# Nanobody mutations against a Mesorhizobium extensin-like domain

The target was an extensin-like C-terminal domain-containing protein from an unclassified Mesorhizobium, and the binder was a 113-residue nanobody (VHH). All structures and outcomes here were computed, and none has been tested experimentally.

Target sequence: MACRSRLRARGVEFTEHAPVSDPTGCSVPHPLTVRSLGPGVELSPAAVLNCATAEAAAKLTAEVIAPAAKSILGSELVAIGNSSAYVCRPRNGTTKLSEHAFGNALDIGSFSLADGRSIAVTATSAPKDADFLARVRMTACGPFKTVLGPGTDADHAQHFHLDLAHRRSGATYCR

Starting design: EVQLVESGGGVVQPGGSLRLSCVASRINVSLSVMAWYRQTPGNQRDWLATILRNGKKLYADSVKGRFTVSRDNAKNTVYLQMNSLRPEDTALYYCRDILGNYWGQGTLVTVSS

This is the structural model for those sequences.
Amino acid sequence: MACRSRLRARGVEFTEHAPVSDPTGCSVPHPLTVRSLGPGVELSPAAVLNCATAEAAAKLTAEVIAPAAKSILGSELVAIGNSSAYVCRPRNGTTKLSEHAFGNALDIGSFSLADGRSIAVTATSAPKDADFLARVRMTACGPFKTVLGPGTDADHAQHFHLDLAHRRSGATYCR
Amino acid sequence: EVQLVESGGGVVQPGGSLRLSCVASRINVSLSVMAWYRQTPGNQRDWLATILRNGKKLYADSVKGRFTVSRDNAKNTVYLQMNSLRPEDTALYYCRDILGNYWGQGTLVTVSS
């Protein structure tokens, strides 16, 4: 309730829908379908997230991603490419459910700019694109508790994985 | 299928004005990020202006103050008002749905005395 009000105050566009669950343990009791992470910034395709993850993503967008696009890339951010959000599956090579199974993770594959550029998340980018991607990745750690991306492993070569996994003492895992 | 059809190009003297139109079908311009580009022979398309879903307008430095992007949601149309035209504004002008990556076929603007 309070979280959804804060999202609306940020200009996040979302709809609420019925709980999502699966016998394997996947669950999002109060799922949101998020279409925008702030005024003029589309999340494409729309993502199913819990409210805390949507709020963390919207805050990162407003405070880091959008300003960095302007200062480093010289153009306004108009969309964030959703590579994955809610998915009911275990983590690779385990029986443990992914944070995606709780609407608690967002994978970002690209950033779209007002001048029509699309900045793909990758290890091999032009210098200014690389500076932008590094700024986003570095500053995502803390607001998100898990940050993975190119160079972490083969599974993260083409996106940032951001989640709010709980760890004792509030520790982060950012590689 | 999505179609974007530009019109309003023509021949105009330096210092003159033109208004380009881009009529969309099978998409809703009010829900899209729409942009204008131009292209001269042998060159890449240059970005000129973007209108966001929320109505915010953004411009390339080369046209800021002279060009205005706008839209009419009832007509599903995006406009480019071009004022104080110069010979270097001579180009084929395109509209684009940025996120859907749809382009029109273009309308020719020639600025000459």

Residues are numbered sequentially along each chain, without an antibody numbering scheme.

The starting design sat across several target strands and their neighbouring loops. From the binder's framework, Tyr37 hydrogen-bonded to the backbone of target Asp115, while Trp47 bonded to the backbone of Ala114 and packed against both residues. In CDR2, Thr50 also bonded to the Ala114 backbone, Leu52 rested on target Gly40 and Val78, Arg53 formed salt bridges with Glu13 and Glu42, and Leu58 lay against Glu76. From CDR3, Ile98 covered target Gly116, and Leu99 met Glu42 and Ala79.

## 1. R53F + N54H

The predicted call on R53F + N54H was much weaker binding than the starting design. In CDR2, Arg53 had paired with target Glu13 and Glu42, while Asn54 only grazed Pro39 and Gly40. The candidate could not be placed reliably on the target. Phenylalanine cannot form salt bridges, which offered a likely cause, but the two mutations were not separated.

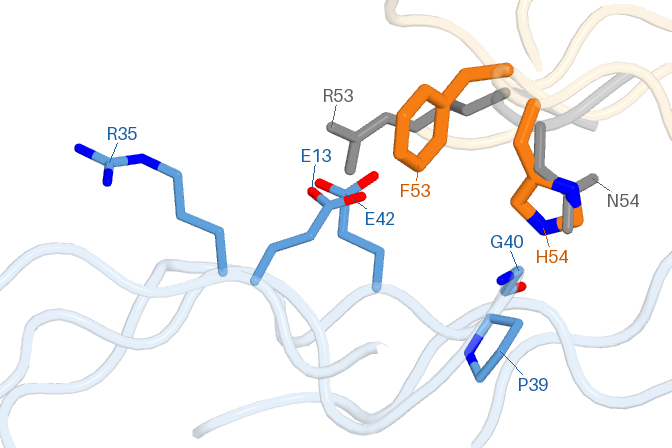
R53F + N54H laid onto the earlier design's pose near target Glu13, Arg35, Pro39, Gly40 and Glu42, with old side chains in gray, new ones in orange and target residues in blue. Dashes in these pictures mark polar contacts in a single prediction; the text follows the consensus of the predictions, so the two can differ.

## 2. N54L

With N54L, the binder's modelled hold on the target loosened. Asn54 had made only glancing contact with target Pro39 and Gly40, yet leucine left the binding position uncertain. So light a contact did not explain the loss. Asparagine adopts unusual backbone angles more easily than leucine and may have helped shape the CDR2 turn.

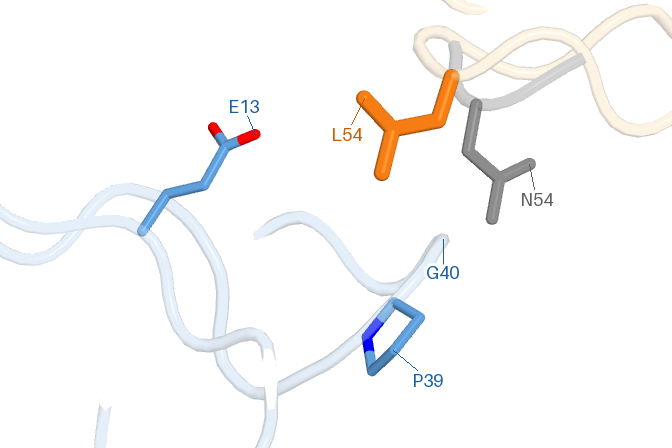
N54L beside target Glu13, Pro39 and Gly40.

## 3. S32K + L58I

Computed affinity following S32K + L58I turned out higher. Position 32 in CDR1 had no lasting target contact as either serine or lysine, and Ile58 in CDR2 lay against target Glu76 as leucine had. The contacts did not account for the gain, and neither mutation could be credited alone. Both were carried forward in the new best design so far.

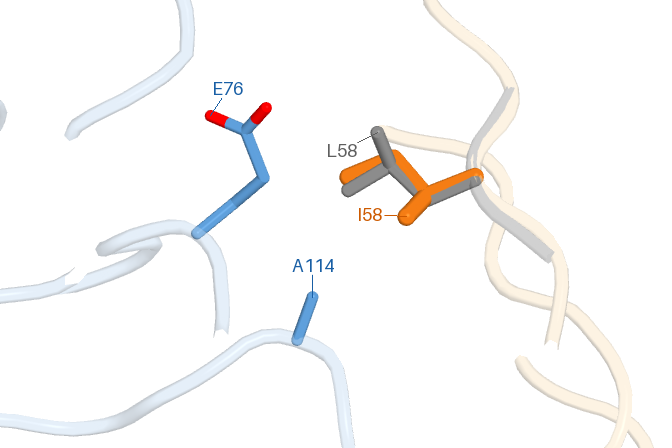
L58I next to target Glu76 and Ala114.

## 4. T50V

The T50V mutation severely compromised predicted affinity relative to the best design so far. Thr50 in CDR2 had rested against target Ala114 and hydrogen-bonded to its backbone; with valine, no dependable complex emerged. Valine has nearly the same shape as threonine but a methyl in place of the hydroxyl, so the missing hydrogen bond was the probable cause.

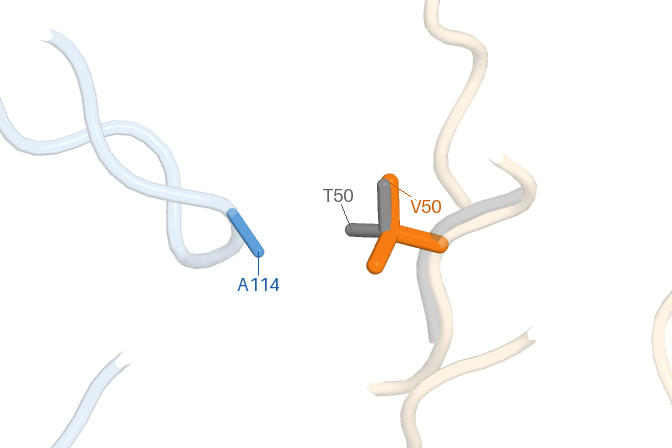
T50V laid onto the earlier design's pose beside target Ala114.

## 5. I58Y

Following I58Y, the target was expected to be bound far less well than by the best design so far. Tyrosine kept isoleucine's contact with target Glu76 and reached Ala114, and the binder's Leu52 picked up a contact with Gly40. However, binder Lys56 lost its salt bridge to Glu76, and Ile98 came off Gly116. The large ring seemed to shift the interface, adding local packing at the expense of other interactions.

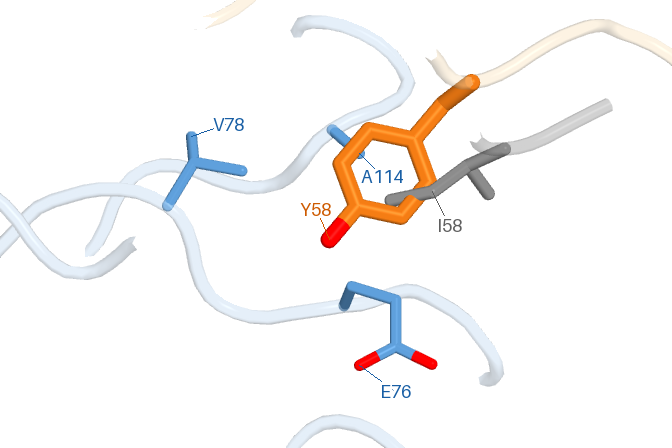
I58Y among target Glu76, Val78 and Ala114.

## 6. N54M + K56H

For N54M + K56H, the prediction was sharply reduced binding. In CDR2, Asn54 had brushed target Pro39 and Gly40, and Lys56 had paired with Glu76 despite the like charge of target Lys70 nearby. The candidate had no well-defined position. Histidine is mostly uncharged at neutral pH and would replace that salt bridge poorly, though losing Asn54 could also have contributed.

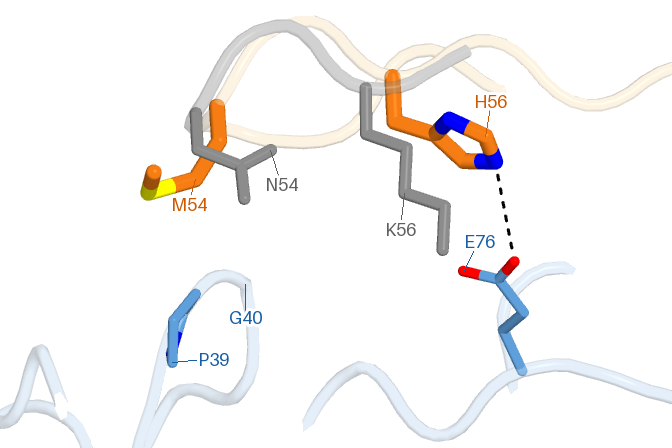
N54M + K56H near target Pro39, Gly40 and Glu76.

## 7. N54T + I58Y

With N54T + I58Y, the predicted grip on the target slackened greatly. Asn54 had sat at the edge of target Pro39 and Gly40, and Ile58 against Glu76, but the new contacts could not be read with confidence. I58Y had already done badly alone, so this candidate said little about threonine beyond its failure to rescue the tyrosine.

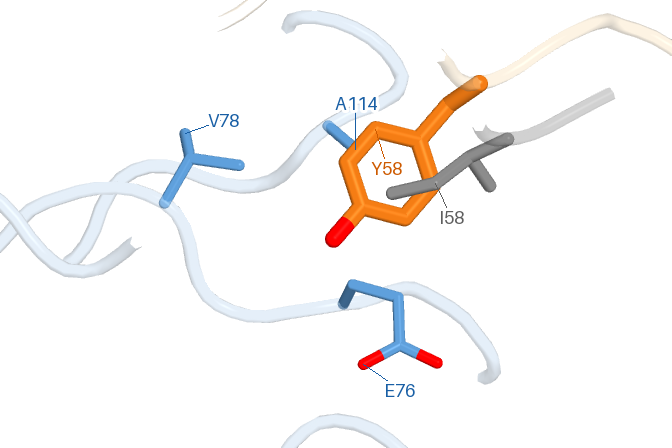
I58Y with target Glu76, Val78 and Ala114.

## 8. R53Y

Modelled affinity after R53Y came out far lower. Arg53 had bridged target Glu13 and Glu42 while also lying along Glu42, and tyrosine gave no trustworthy placement. Tyrosine offers bulk and a hydrogen-bonding hydroxyl but no positive charge, suggesting that these acidic residues needed a charged partner.

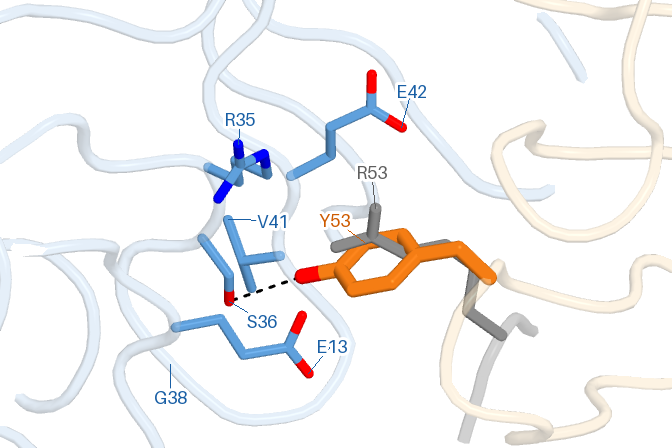
R53Y near target Glu13, Arg35, Ser36 and Glu42.

## 9. I98W + L99F

The I98W + L99F pair cut deeply into predicted affinity. In CDR3, Ile98 had covered target Gly116, and Leu99 had rested on Glu42 and Ala79. With aromatic rings at both positions, the model could not settle on a complex. Crowding was plausible, although the effect could not be assigned to either ring.

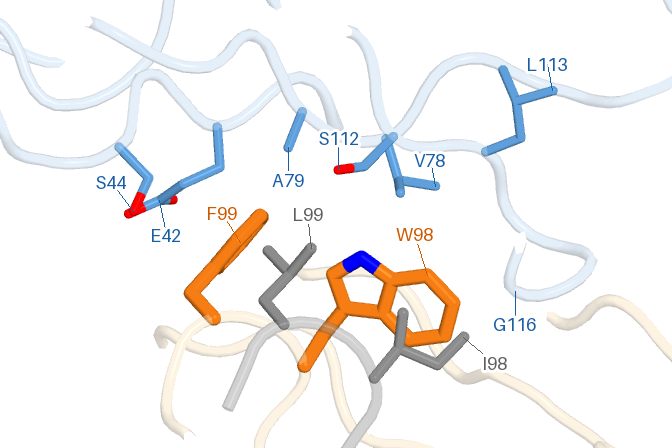
I98W + L99F facing target Glu42, Val78, Ala79, Ser112 and Gly116.

## 10. K56V

After K56V, the target was predicted to be held much more weakly than by the best design so far. The salt bridge from Lys56 to target Glu76 disappeared, and the short, neutral valine made no consistent contact. Binder Arg53 also stopped packing against Glu42. The attraction to Glu76 had apparently outweighed any repulsion from target Lys70.

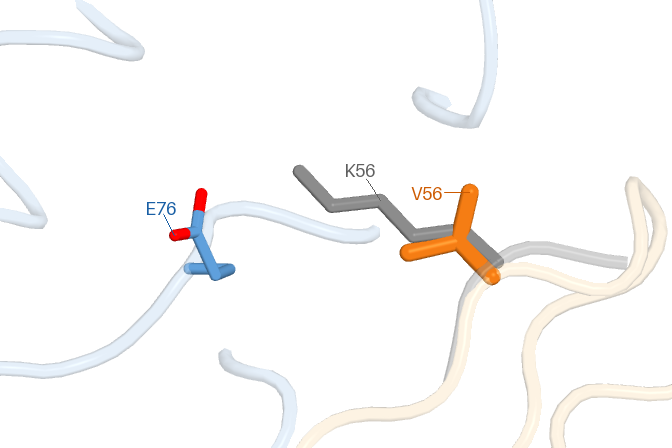
K56V opposite target Glu76.

## 11. R53T + I98V

The computed verdict on R53T + I98V was a large drop in binding. Threonine removed the charge that Arg53 had presented to target Glu13 and Glu42, while valine shortened the CDR3 side chain over Gly116. How the candidate would sit remained unclear. Losing arginine may have been enough, given R53Y, so the effect of Val98 stayed unknown.

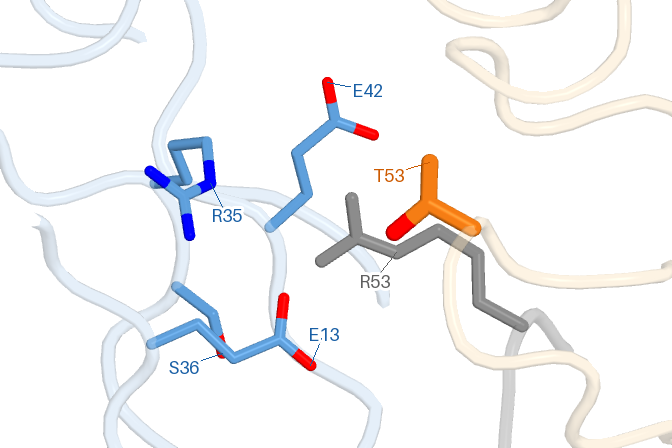
R53T near target Glu13, Arg35, Ser36 and Glu42.

## 12. T50V + L99K

With T50V + L99K, the binder's expected hold weakened drastically. Thr50 had bonded to the backbone of target Ala114, and Leu99 had contacted Glu42 and Ala79; the candidate yielded no credible docking arrangement. Lysine might in principle pair with Glu42, but any benefit did not make up for T50V, already costly alone.

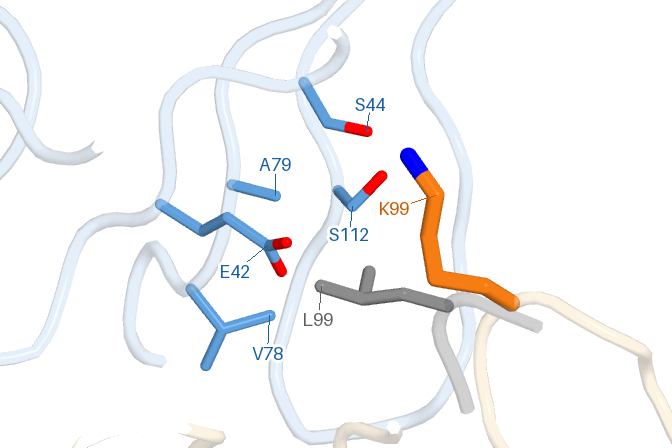
L99K near target Glu42, Ser44, Val78, Ala79 and Ser112.

## 13. R53G

Predicted affinity following R53G was much lower. Glycine gave up arginine's salt bridges to target Glu13 and Glu42, along with its packing on Glu42, and made no stable contact in return. Since both a large neutral side chain and no side chain had fared badly here, arginine's charge and reach looked like the important properties.

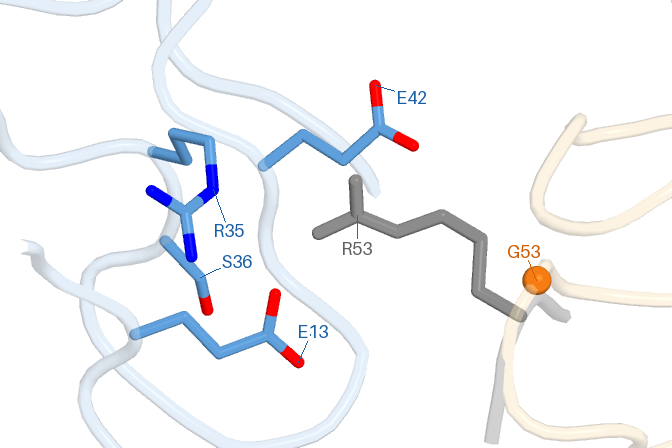
R53G facing target Glu13, Arg35, Ser36 and Glu42.

## 14. L99F

The L99F mutation heavily undermined computed affinity. Phenylalanine retained leucine's contacts with target Glu42 and Ala79 and extended to Val78 and Ser112. The broader contact did not explain the decline. The rigid ring may have fitted the surface less comfortably than leucine, and touching more of the target was evidently no guarantee of improvement.

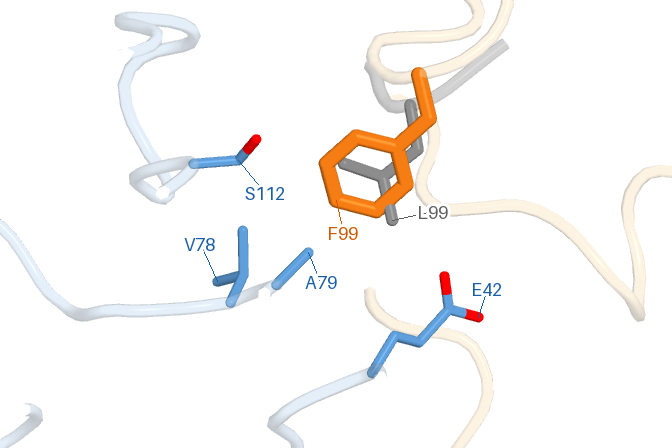
L99F against target Glu42, Val78, Ala79 and Ser112.

## 15. N54Q + L99R

Following N54Q + L99R, the target was modelled as bound far worse than by the best design so far. Glutamine lengthened the residue that had skimmed target Pro39 and Gly40, and arginine put a long, charged side chain where Leu99 had met Glu42 and Ala79. The binder's placement became unreliable. Both positions had been sensitive to single mutations, so either could have been responsible.

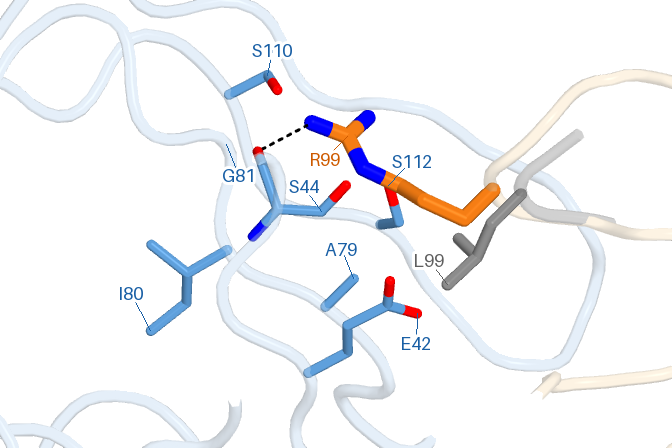
L99R near target Glu42, Ser44, Ala79, Ser110 and Ser112.

## 16. L52V

The predicted call on L52V was greatly enhanced binding. Valine in CDR2 packed on target Val78, as leucine had. Elsewhere, binder Ile58 gained contact with Ala114, and Arg53 came close to the like-charged target Arg35. The shorter side chain may have let CDR2 seat more snugly, enough to outweigh that repulsion. L52V joined S32K + L58I in the best design so far.

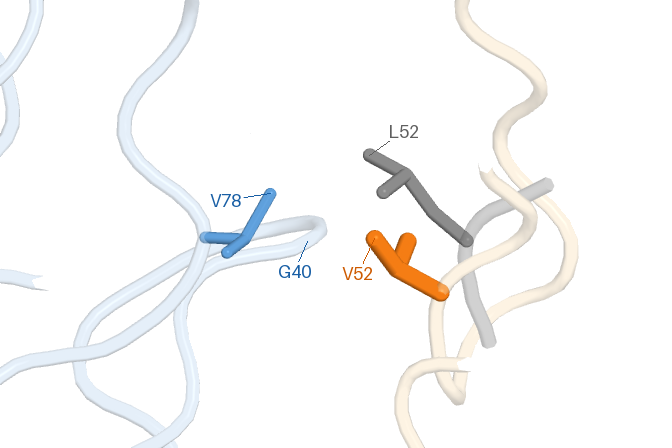
L52V beside target Gly40 and Val78.

## 17. L31E

With L31E, the modelled hold on the target tightened. Leu31 in CDR1 had scarcely reached target Glu42, whereas glutamate formed a salt bridge with Arg35. A little-used hydrophobic side chain thus became a charge partner, which probably explained the gain and may also have eased the repulsion between target Arg35 and binder Arg53. L31E was carried forward.

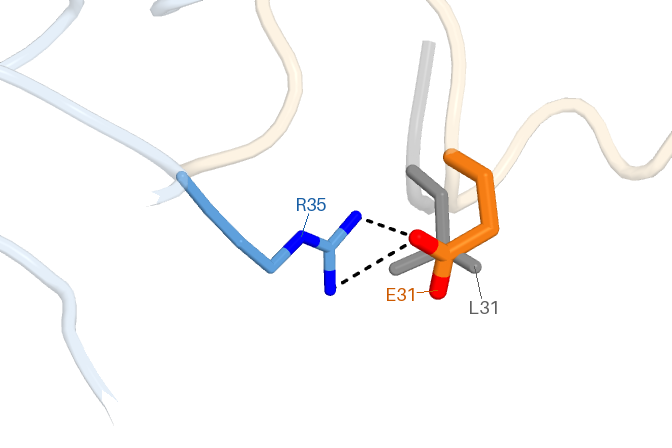
L31E with target Arg35.

## 18. V33R + R53W

Expected affinity after V33R + R53W turned out far lower. In CDR1, Arg33 kept valine's contact with target Val78 and added a salt bridge to Glu42. Trp53 hydrogen-bonded to Glu13 and spread over Glu13, Ser36, Gly40, Val41 and Glu42, but gave up Arg53's salt bridges.

The binder also lost the pairing of Glu31 with target Arg35, the hydrogen bond from Arg96 to the Gly116 backbone, and the packing of Leu99 on Ala79. Moving the positive charge and adding bulk appeared to disturb the wider interface, though the two mutations' shares could not be distinguished.

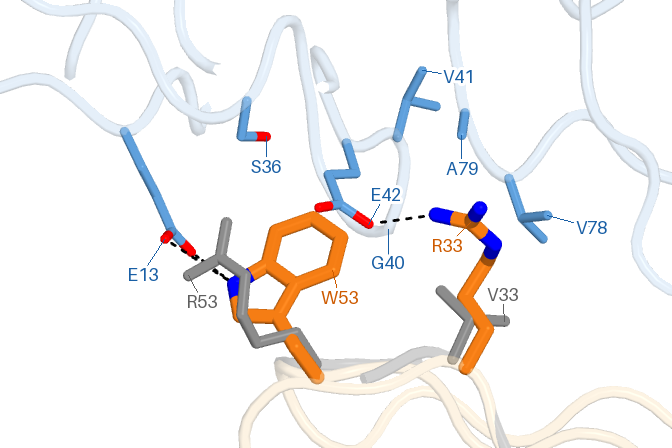
V33R + R53W among target Glu13, Ser36, Gly40, Val41, Glu42, Val78 and Ala79.

## The final design

The best design overall was candidate 17, carrying L31E + S32K + L52V + L58I. It was predicted to bind far better than the starting design, with a confidently modelled interface.

Final sequence: EVQLVESGGGVVQPGGSLRLSCVASRINVSEKVMAWYRQTPGNQRDWLATIVRNGKKIYADSVKGRFTVSRDNAKNTVYLQMNSLRPEDTALYYCRDILGNYWGQGTLVTVSS

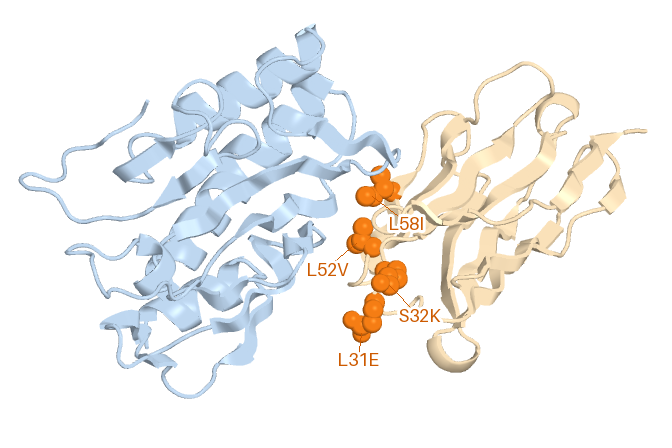
The whole final complex, with the target in pale blue, the binder in pale orange and the side chains that differ from the start as orange spheres.

## What the target wants

The predictions favored matched charges: binder Arg53 against target Glu13 and Glu42, Lys56 against Glu76, and Glu31 against Arg35. They also favored the hydroxyl of Thr50 at the backbone of target Ala114. Binder Tyr37, Trp47 and Arg96 hydrogen-bonded to the same stretch of backbone, from Ala114 to Gly116, although their importance was not tested by mutation.

For packing, the predictions favored modest aliphatic side chains: binder Val52 on target Val78, Ile58 on Glu76 and Ala114, and Leu99 on Ala79. Val33 on Val78 and Ile98 on Gly116 completed that surface but were never mutated alone, and Lys32 had no demonstrated role of its own.

The predictions argued against neutral replacements at binder positions 53 and 56, removing the hydroxyl at 50, and aromatic rings at 58 or 99, even when those rings touched more of the target. They also favored keeping Asn54 despite its faint contact, since every candidate that replaced it fared worse, though only leucine was tried alone.